Tuning a minibinder against a VapC family toxin

The target was a VapC family toxin from a type II toxin-antitoxin system of Actinomycetota, possibly a single domain of it: MAHGRGARVVVSSITLTEVLRGGPRDAAVHRVLARIGIVPVTPELARLAGELLGATGLSGHRCAIDAVVAVTALRADRPAVLLTSDVDDLHRLVDEPDRPKDSRVVVVHV

The starting design was a minibinder of 66 residues: GSFSLYDSTTGEYLTLELSPDMADLLREVIRLMREQVREMRENLGGPAPRVRLAIVIELNVEEEED

In silico complex, binder last:
Amino acid sequence: MAHGRGARVVVSSITLTEVLRGGPRDAAVHRVLARIGIVPVTPELARLAGELLGATGLSGHRCAIDAVVAVTALRADRPAVLLTSDVDDLHRLVDEPDRPKDSRVVVVHV
Amino acid sequence: GSFSLYDSTTGEYLTLELSPDMADLLREVIRLMREQVREMRENLGGPAPRVRLAIVIELNVEEEED
């Protein structure tokens, strides 16, 4: 598409909890983090994540991190792409059946 | 340059026109995500949460139109 020139790459700060362990692999993670934005989990974002779990019927006990990630993507400027290593719950959480297909968050499995 | 991503929901490819710097960044991000997932799966023992590496790309179609 001729108009997709600018982009901003962000990650939820909660994802740092998933990827940083204090070991030698952290250096590669920090190299990437220096080039992208980190979105904090604010109280508002956490509340929206809880509301999303309620609306989809998913358990907060097992899906809280997914819900935070999903709300981060759903609040992004559109068009938006969500790259994820596990698409199963994220498809349900970012599903926007009332939104036109070409304006939905695109989920890409990596 | 042209950068293709596979839309998991539709089964179609999404093609993005990105600057060389942004395309290089996304390739590096994807490589890191794949490496992190592989490492985490090799180190999983017992009932751990599933690995959820997720990165959001916000596309701004209004910049660089000129």

At the site, the binder's third strand formed backbone hydrogen bonds with two target segments, R8 to V10 and V81 to S85. Its helix lay against the target's surface from R25 to I36, and its first strand approached the target's C-terminal end. The structures and binding effects described here, however plausible, were computed and not measured. Each step mutated the baseline, meaning the best design so far, and was compared with it.

Step 1 combined S8→K with I57→V and was expected to enhance affinity. In a binder loop, K8 moved the backbone pairing from target V107 to H109 and rested against H109 and V110, while neighbouring binder D7 shifted in the same direction. On the third strand, the smaller V57 kept its backbone bond to target V81 but packed only against L83. Neither mutation was tested alone, and both were carried forward.

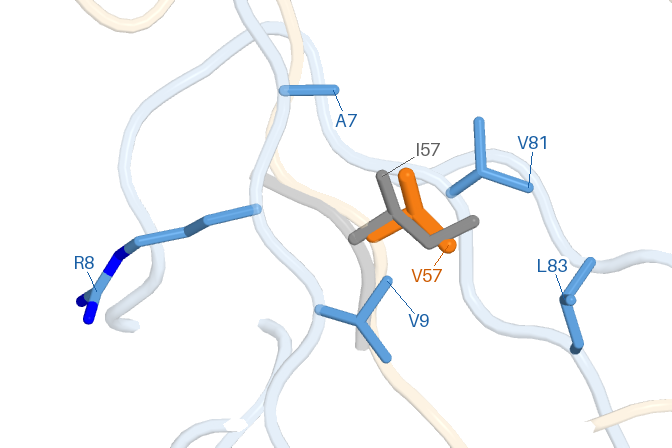
Binder I57→V near target V9, V81 and L83, with the old side chain gray, the new one orange and target residues blue. Each close-up shows one of several predicted models, with close polar atoms joined by dashes; only those that persist from model to model count as bonds in the text.

Step 2, M40→I, N43→R and R52→K, was predicted to be helpful. Loop residue K52 preserved the salt bridge to target D66 and traded contacts with E18, R62 and I65 for D86, D88 and L90, an acidic neighbourhood that plausibly suited lysine. On the helix, position 40 still only grazed target E18, and R43 brought positive charge near target R21 and R25. All three entered the baseline, although each need not have helped.

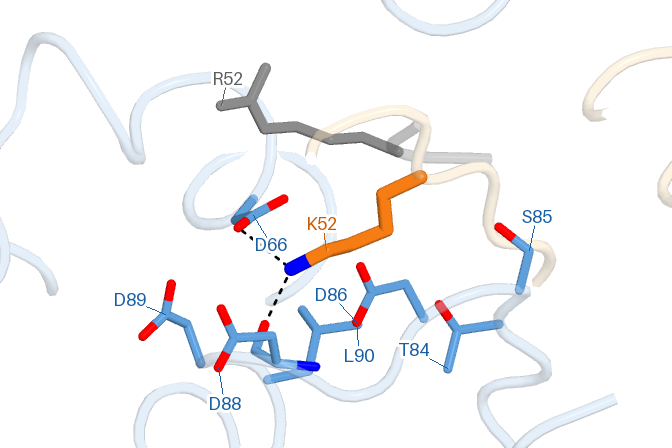
Binder R52→K among target D66, D86, D88 and L90.

In step 3, V56→I left predicted affinity about the same. This third-strand residue kept its contacts with target V10 and A73, and the extra carbon reached T72. There was apparently room for it but little reward, so V56 stayed.

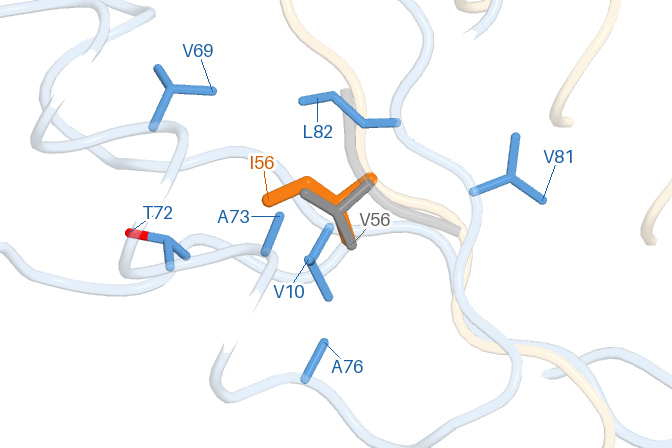
Binder V56→I beside target V10, T72 and A73.

Step 4 made I55→L, which was expected to reduce affinity. Leucine kept the third strand's backbone bond to target L83 and added packing against V9 and V11, while binder L53 and A54 lost touch with target E18 and T84, respectively. Leucine favors strands less than β-branched isoleucine does, which may have mattered. I55 was retained.

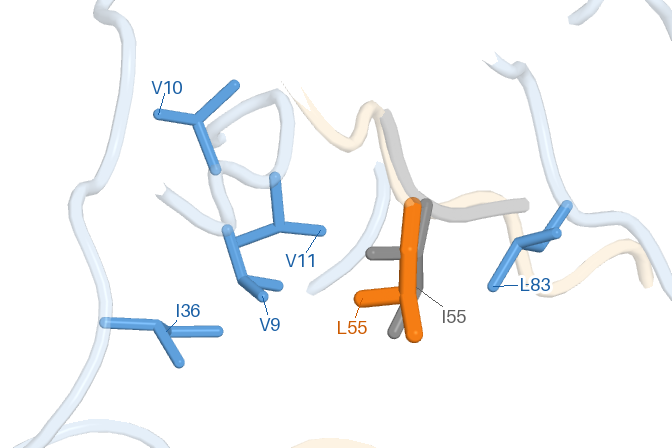
Binder I55→L with target V9, V11 and L83.

Step 5 grouped T9→S, M22→E and A54→S, with no real change predicted. In the binder loop, S9 held target H109 as threonine had. Helix residue E22 added a hydrogen bond to the backbone of target A7, and strand residue S54 added one to target T84. Such bonds may only have repaid the cost of taking polar groups out of water. None of the mutations was kept.

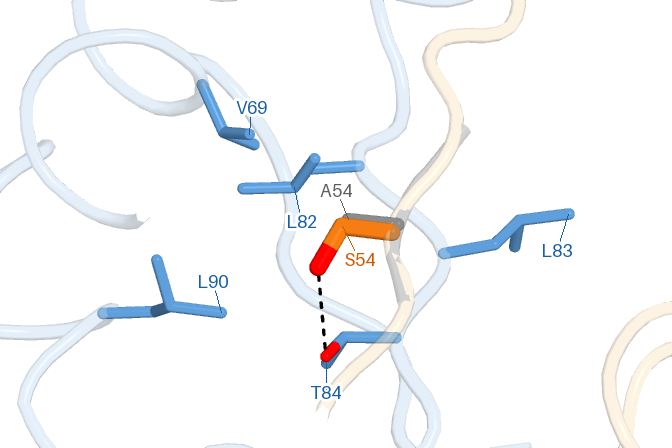
Binder A54→S near target V69, T84 and L90.

For step 6, L32→V and E63→V, the prediction was enhanced affinity. On the helix, V32 covered the same target residues as leucine had, A28, V29 and V32. In the fourth strand, E63 had hardly reached the target, whereas V63 paired with the backbone of target G4 and lay against G6. Valine's preference for strands offered a possible explanation, though the mutations were not separated. Both joined the baseline.

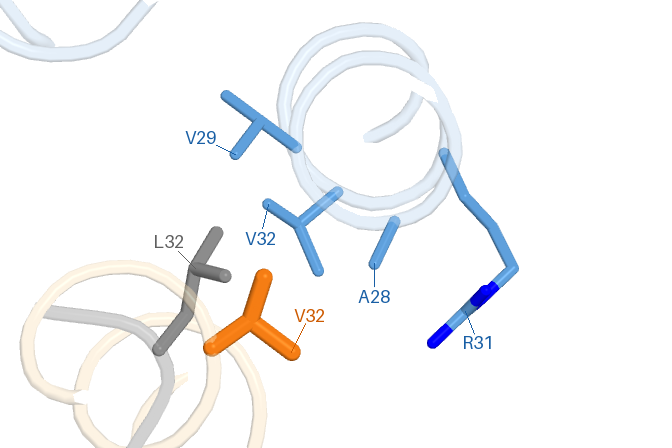
Binder L32→V facing target A28, V29 and V32.

Step 7, A54→F, was predicted to be harmless but no real help. Alanine on the third strand had touched target V69, and the ring also reached I65, T84 and L90. The contacts did not explain why this extra packing earned nothing. A54 remained.

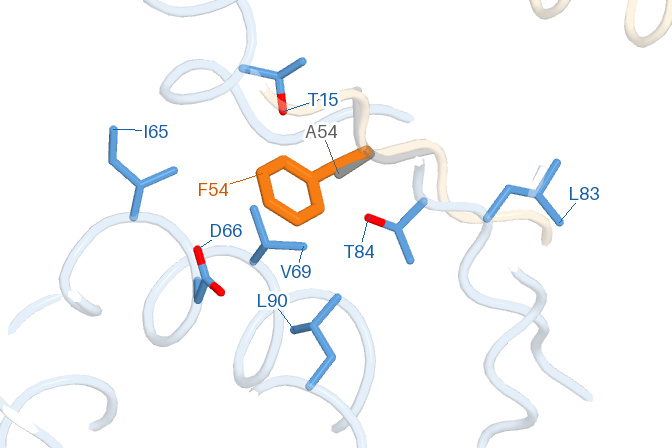
Binder A54→F among target I65, V69, T84 and L90.

Step 8 paired I40→R with L59→M and was expected to reduce affinity greatly. Helix residue I40 had by now settled against target V19 and R21. Arginine gained a hydrogen bond to the backbone of target E18, but gave up V19 and put a positive charge beside R21. In a loop, M59 kept target P79 but lost V81. Repulsion and lost nonpolar packing could both have contributed, and the pair was discarded.

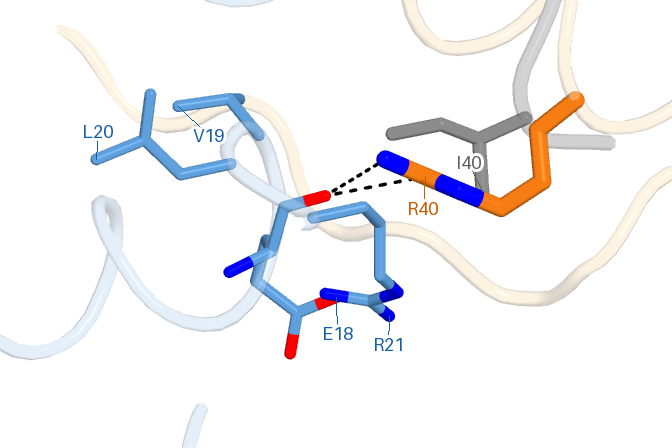
Binder I40→R beside target E18, V19 and R21.

In step 9, I55→H and E64→K were together predicted to be harmful. H55 retained its contacts with target L83 and added V11, but placed a polar ring in nonpolar surroundings. Loop residue 64 went from brushing target M1 to having no stable contact. Given step 4, position 55 seemed the likelier cause. The baseline stood.

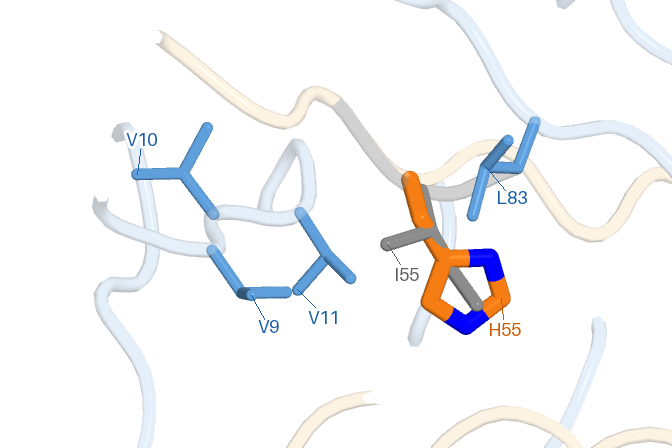
Binder I55→H with target V9, V11 and L83.

Step 10 introduced I40→V and R43→E on the helix, and expected affinity hardly moved. E43 turned a like-charge approach to target R25 into a salt bridge, while the shorter V40 kept target R21 but lost V19. The effects may have cancelled, or both may have been small. Neither mutation was adopted.

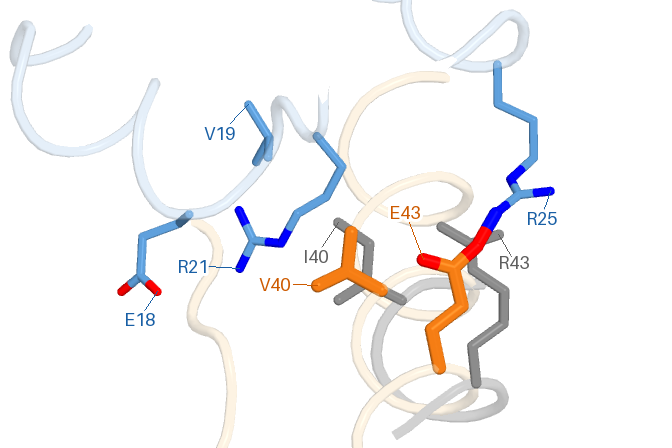
Binder I40→V and R43→E near target V19, R21 and R25.

Step 11 made L53→F, which was expected to enhance affinity. The third strand kept its backbone bonds to target T84 and S85, and the ring added packing against S85 and V110. On the helix, binder I30 also gained target V110, and binder M33 gained target V19 and V29. The larger side chain probably filled space where strand, helix and target met. F53 was carried forward.

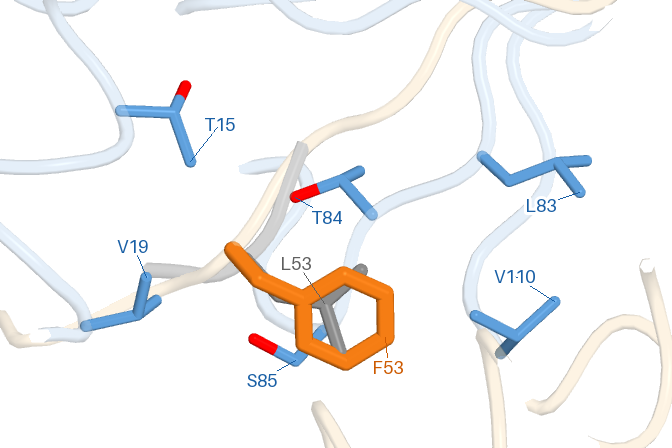
Binder L53→F among target T84, S85 and V110.

Step 12, Q36→R with E39→D, was predicted to be neutral. On the helix, R36 replaced a hydrogen bond to target D26 with a salt bridge. D39 kept its salt bridge to target R25 but no longer packed against it. The new polar network seemed roughly equivalent, and the baseline was unchanged.

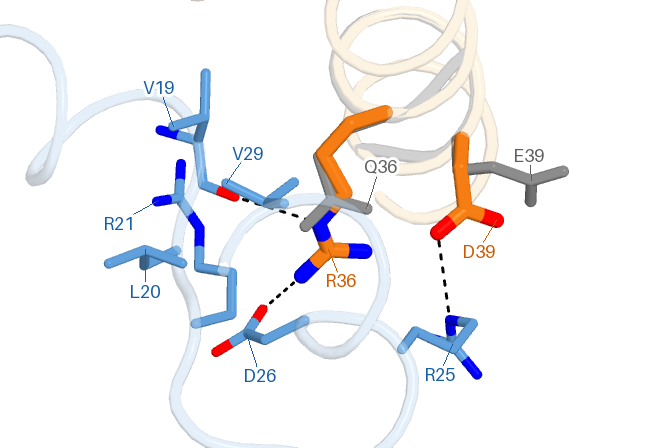
Binder Q36→R and E39→D near target V19, R25 and D26.

Step 13 tested M22→E alone, with little expected effect on affinity. Methionine had touched target A7, and glutamate added contact with G6 and a hydrogen bond to the A7 backbone. As in step 5, this helix position appeared to tolerate charge without profiting from it. M22 stayed.

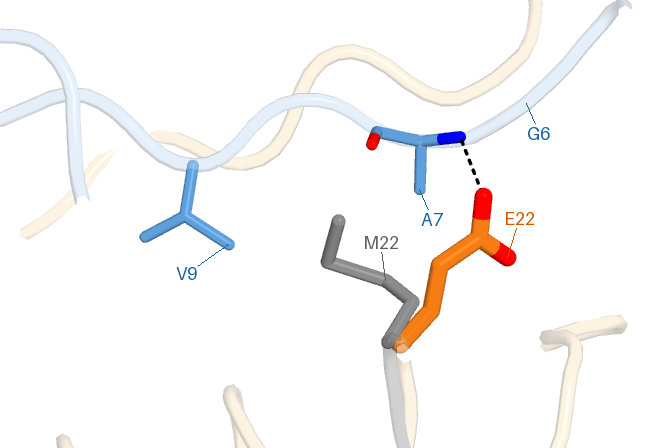
Binder M22→E beside target G6, A7 and V9.

In step 14, L14→V, A54→S and V56→I were predicted to make little difference. Second-strand residue 14 switched from target V81 to V108, S54 hydrogen-bonded to target T84, and I56 reached target T72. Binder I55, however, lost its packing against target V11 and L83, perhaps offsetting those additions. The set was not kept.

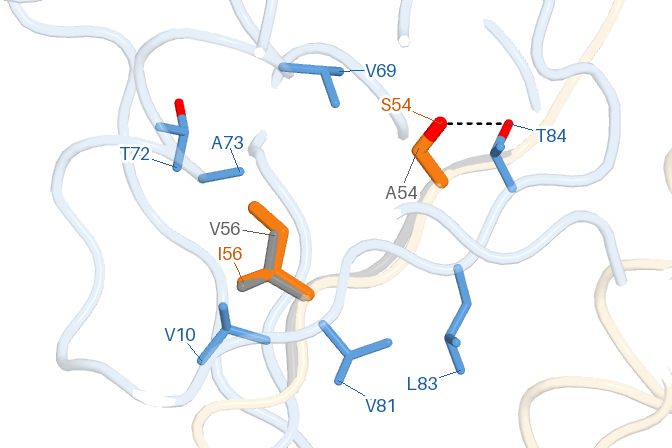
Binder V56→I and A54→S near target V10, V69, T72 and T84.

Step 15 joined M22→E to V56→I and was predicted to be harmless, without a gain. The added contacts with target G6, A7 and T72 reappeared, and binder I55 again lost its packing. Two mutations that had been neutral separately were also neutral together, so the baseline held.

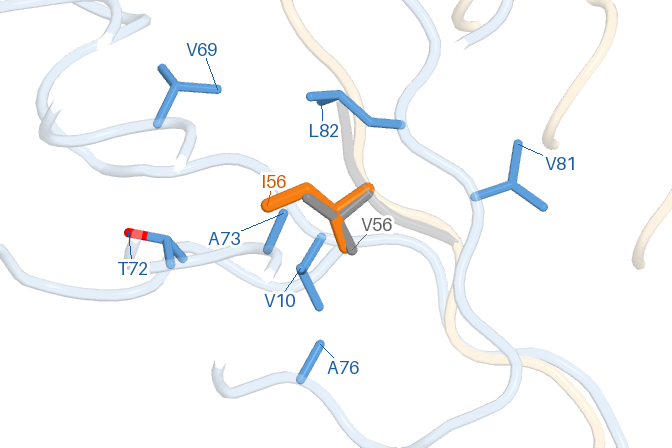
Binder V56→I with target V10, T72 and A73.

Step 16 combined D7→N, M22→E and V56→I, and was expected to reduce affinity. Only D7→N distinguished it from step 15, which implicated that mutation in this background. First-strand D7 had packed against target V108 and H109 and hydrogen-bonded to the H109 backbone. N7 merely skimmed target V106 to V108, and binder K8 lost its hydrogen bonds to target H109 and V110. The carboxylate may have held this segment in register. The mutations were dropped.

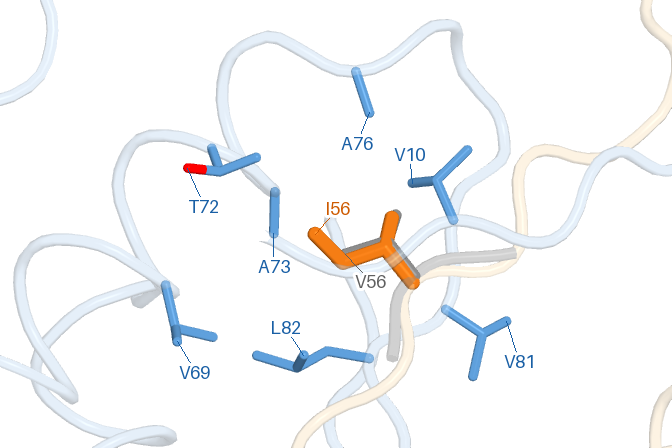
Binder V56→I near target V10, V69, T72 and A73.

The best design overall came from step 11 and carried S8→K, L32→V, M40→I, N43→R, R52→K, L53→F, I57→V and E63→V. Its interface was confidently modelled, and it was predicted to bind far better than the starting design. Its sequence was: GSFSLYDKTTGEYLTLELSPDMADLLREVIRVMREQVREIRERLGGPAPRVKFAIVVELNVEVEED

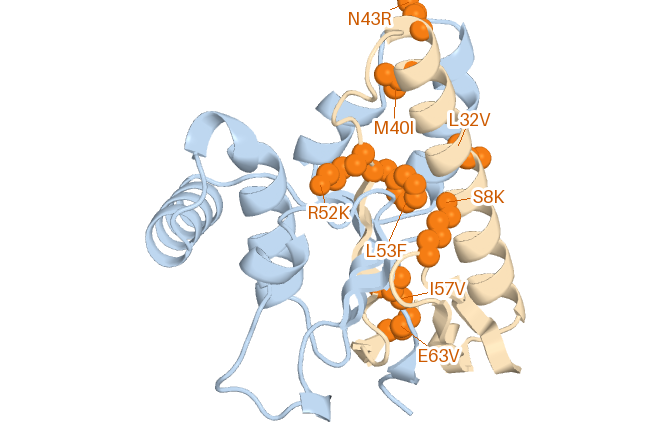
The final complex, with the target pale blue, the binder pale orange and side chains that differ from the start as orange spheres.

The predictions favored a binder built around a mostly nonpolar strand paired with the target's backbone, with an aromatic ring at 53, isoleucine at 55 and valine at 57. The best design extended that pairing through binder V63 and held the target's C-terminal end through binder D7 and K8. Its helix offered nonpolar side chains at 32, 33 and 40 to the patch around target V19 and V29, with polar and acidic residues at 36 and 39 facing target D26 and R25. A positive residue at binder position 52 complemented target D66.

The predictions argued against leucine at binder position 55 and asparagine at 7, and, less certainly because each came with a second mutation, against histidine at 55 and arginine at 40. Binder positions 22, 54 and 56 accepted the substitutions tried, but extra contacts there brought no predicted gain in affinity.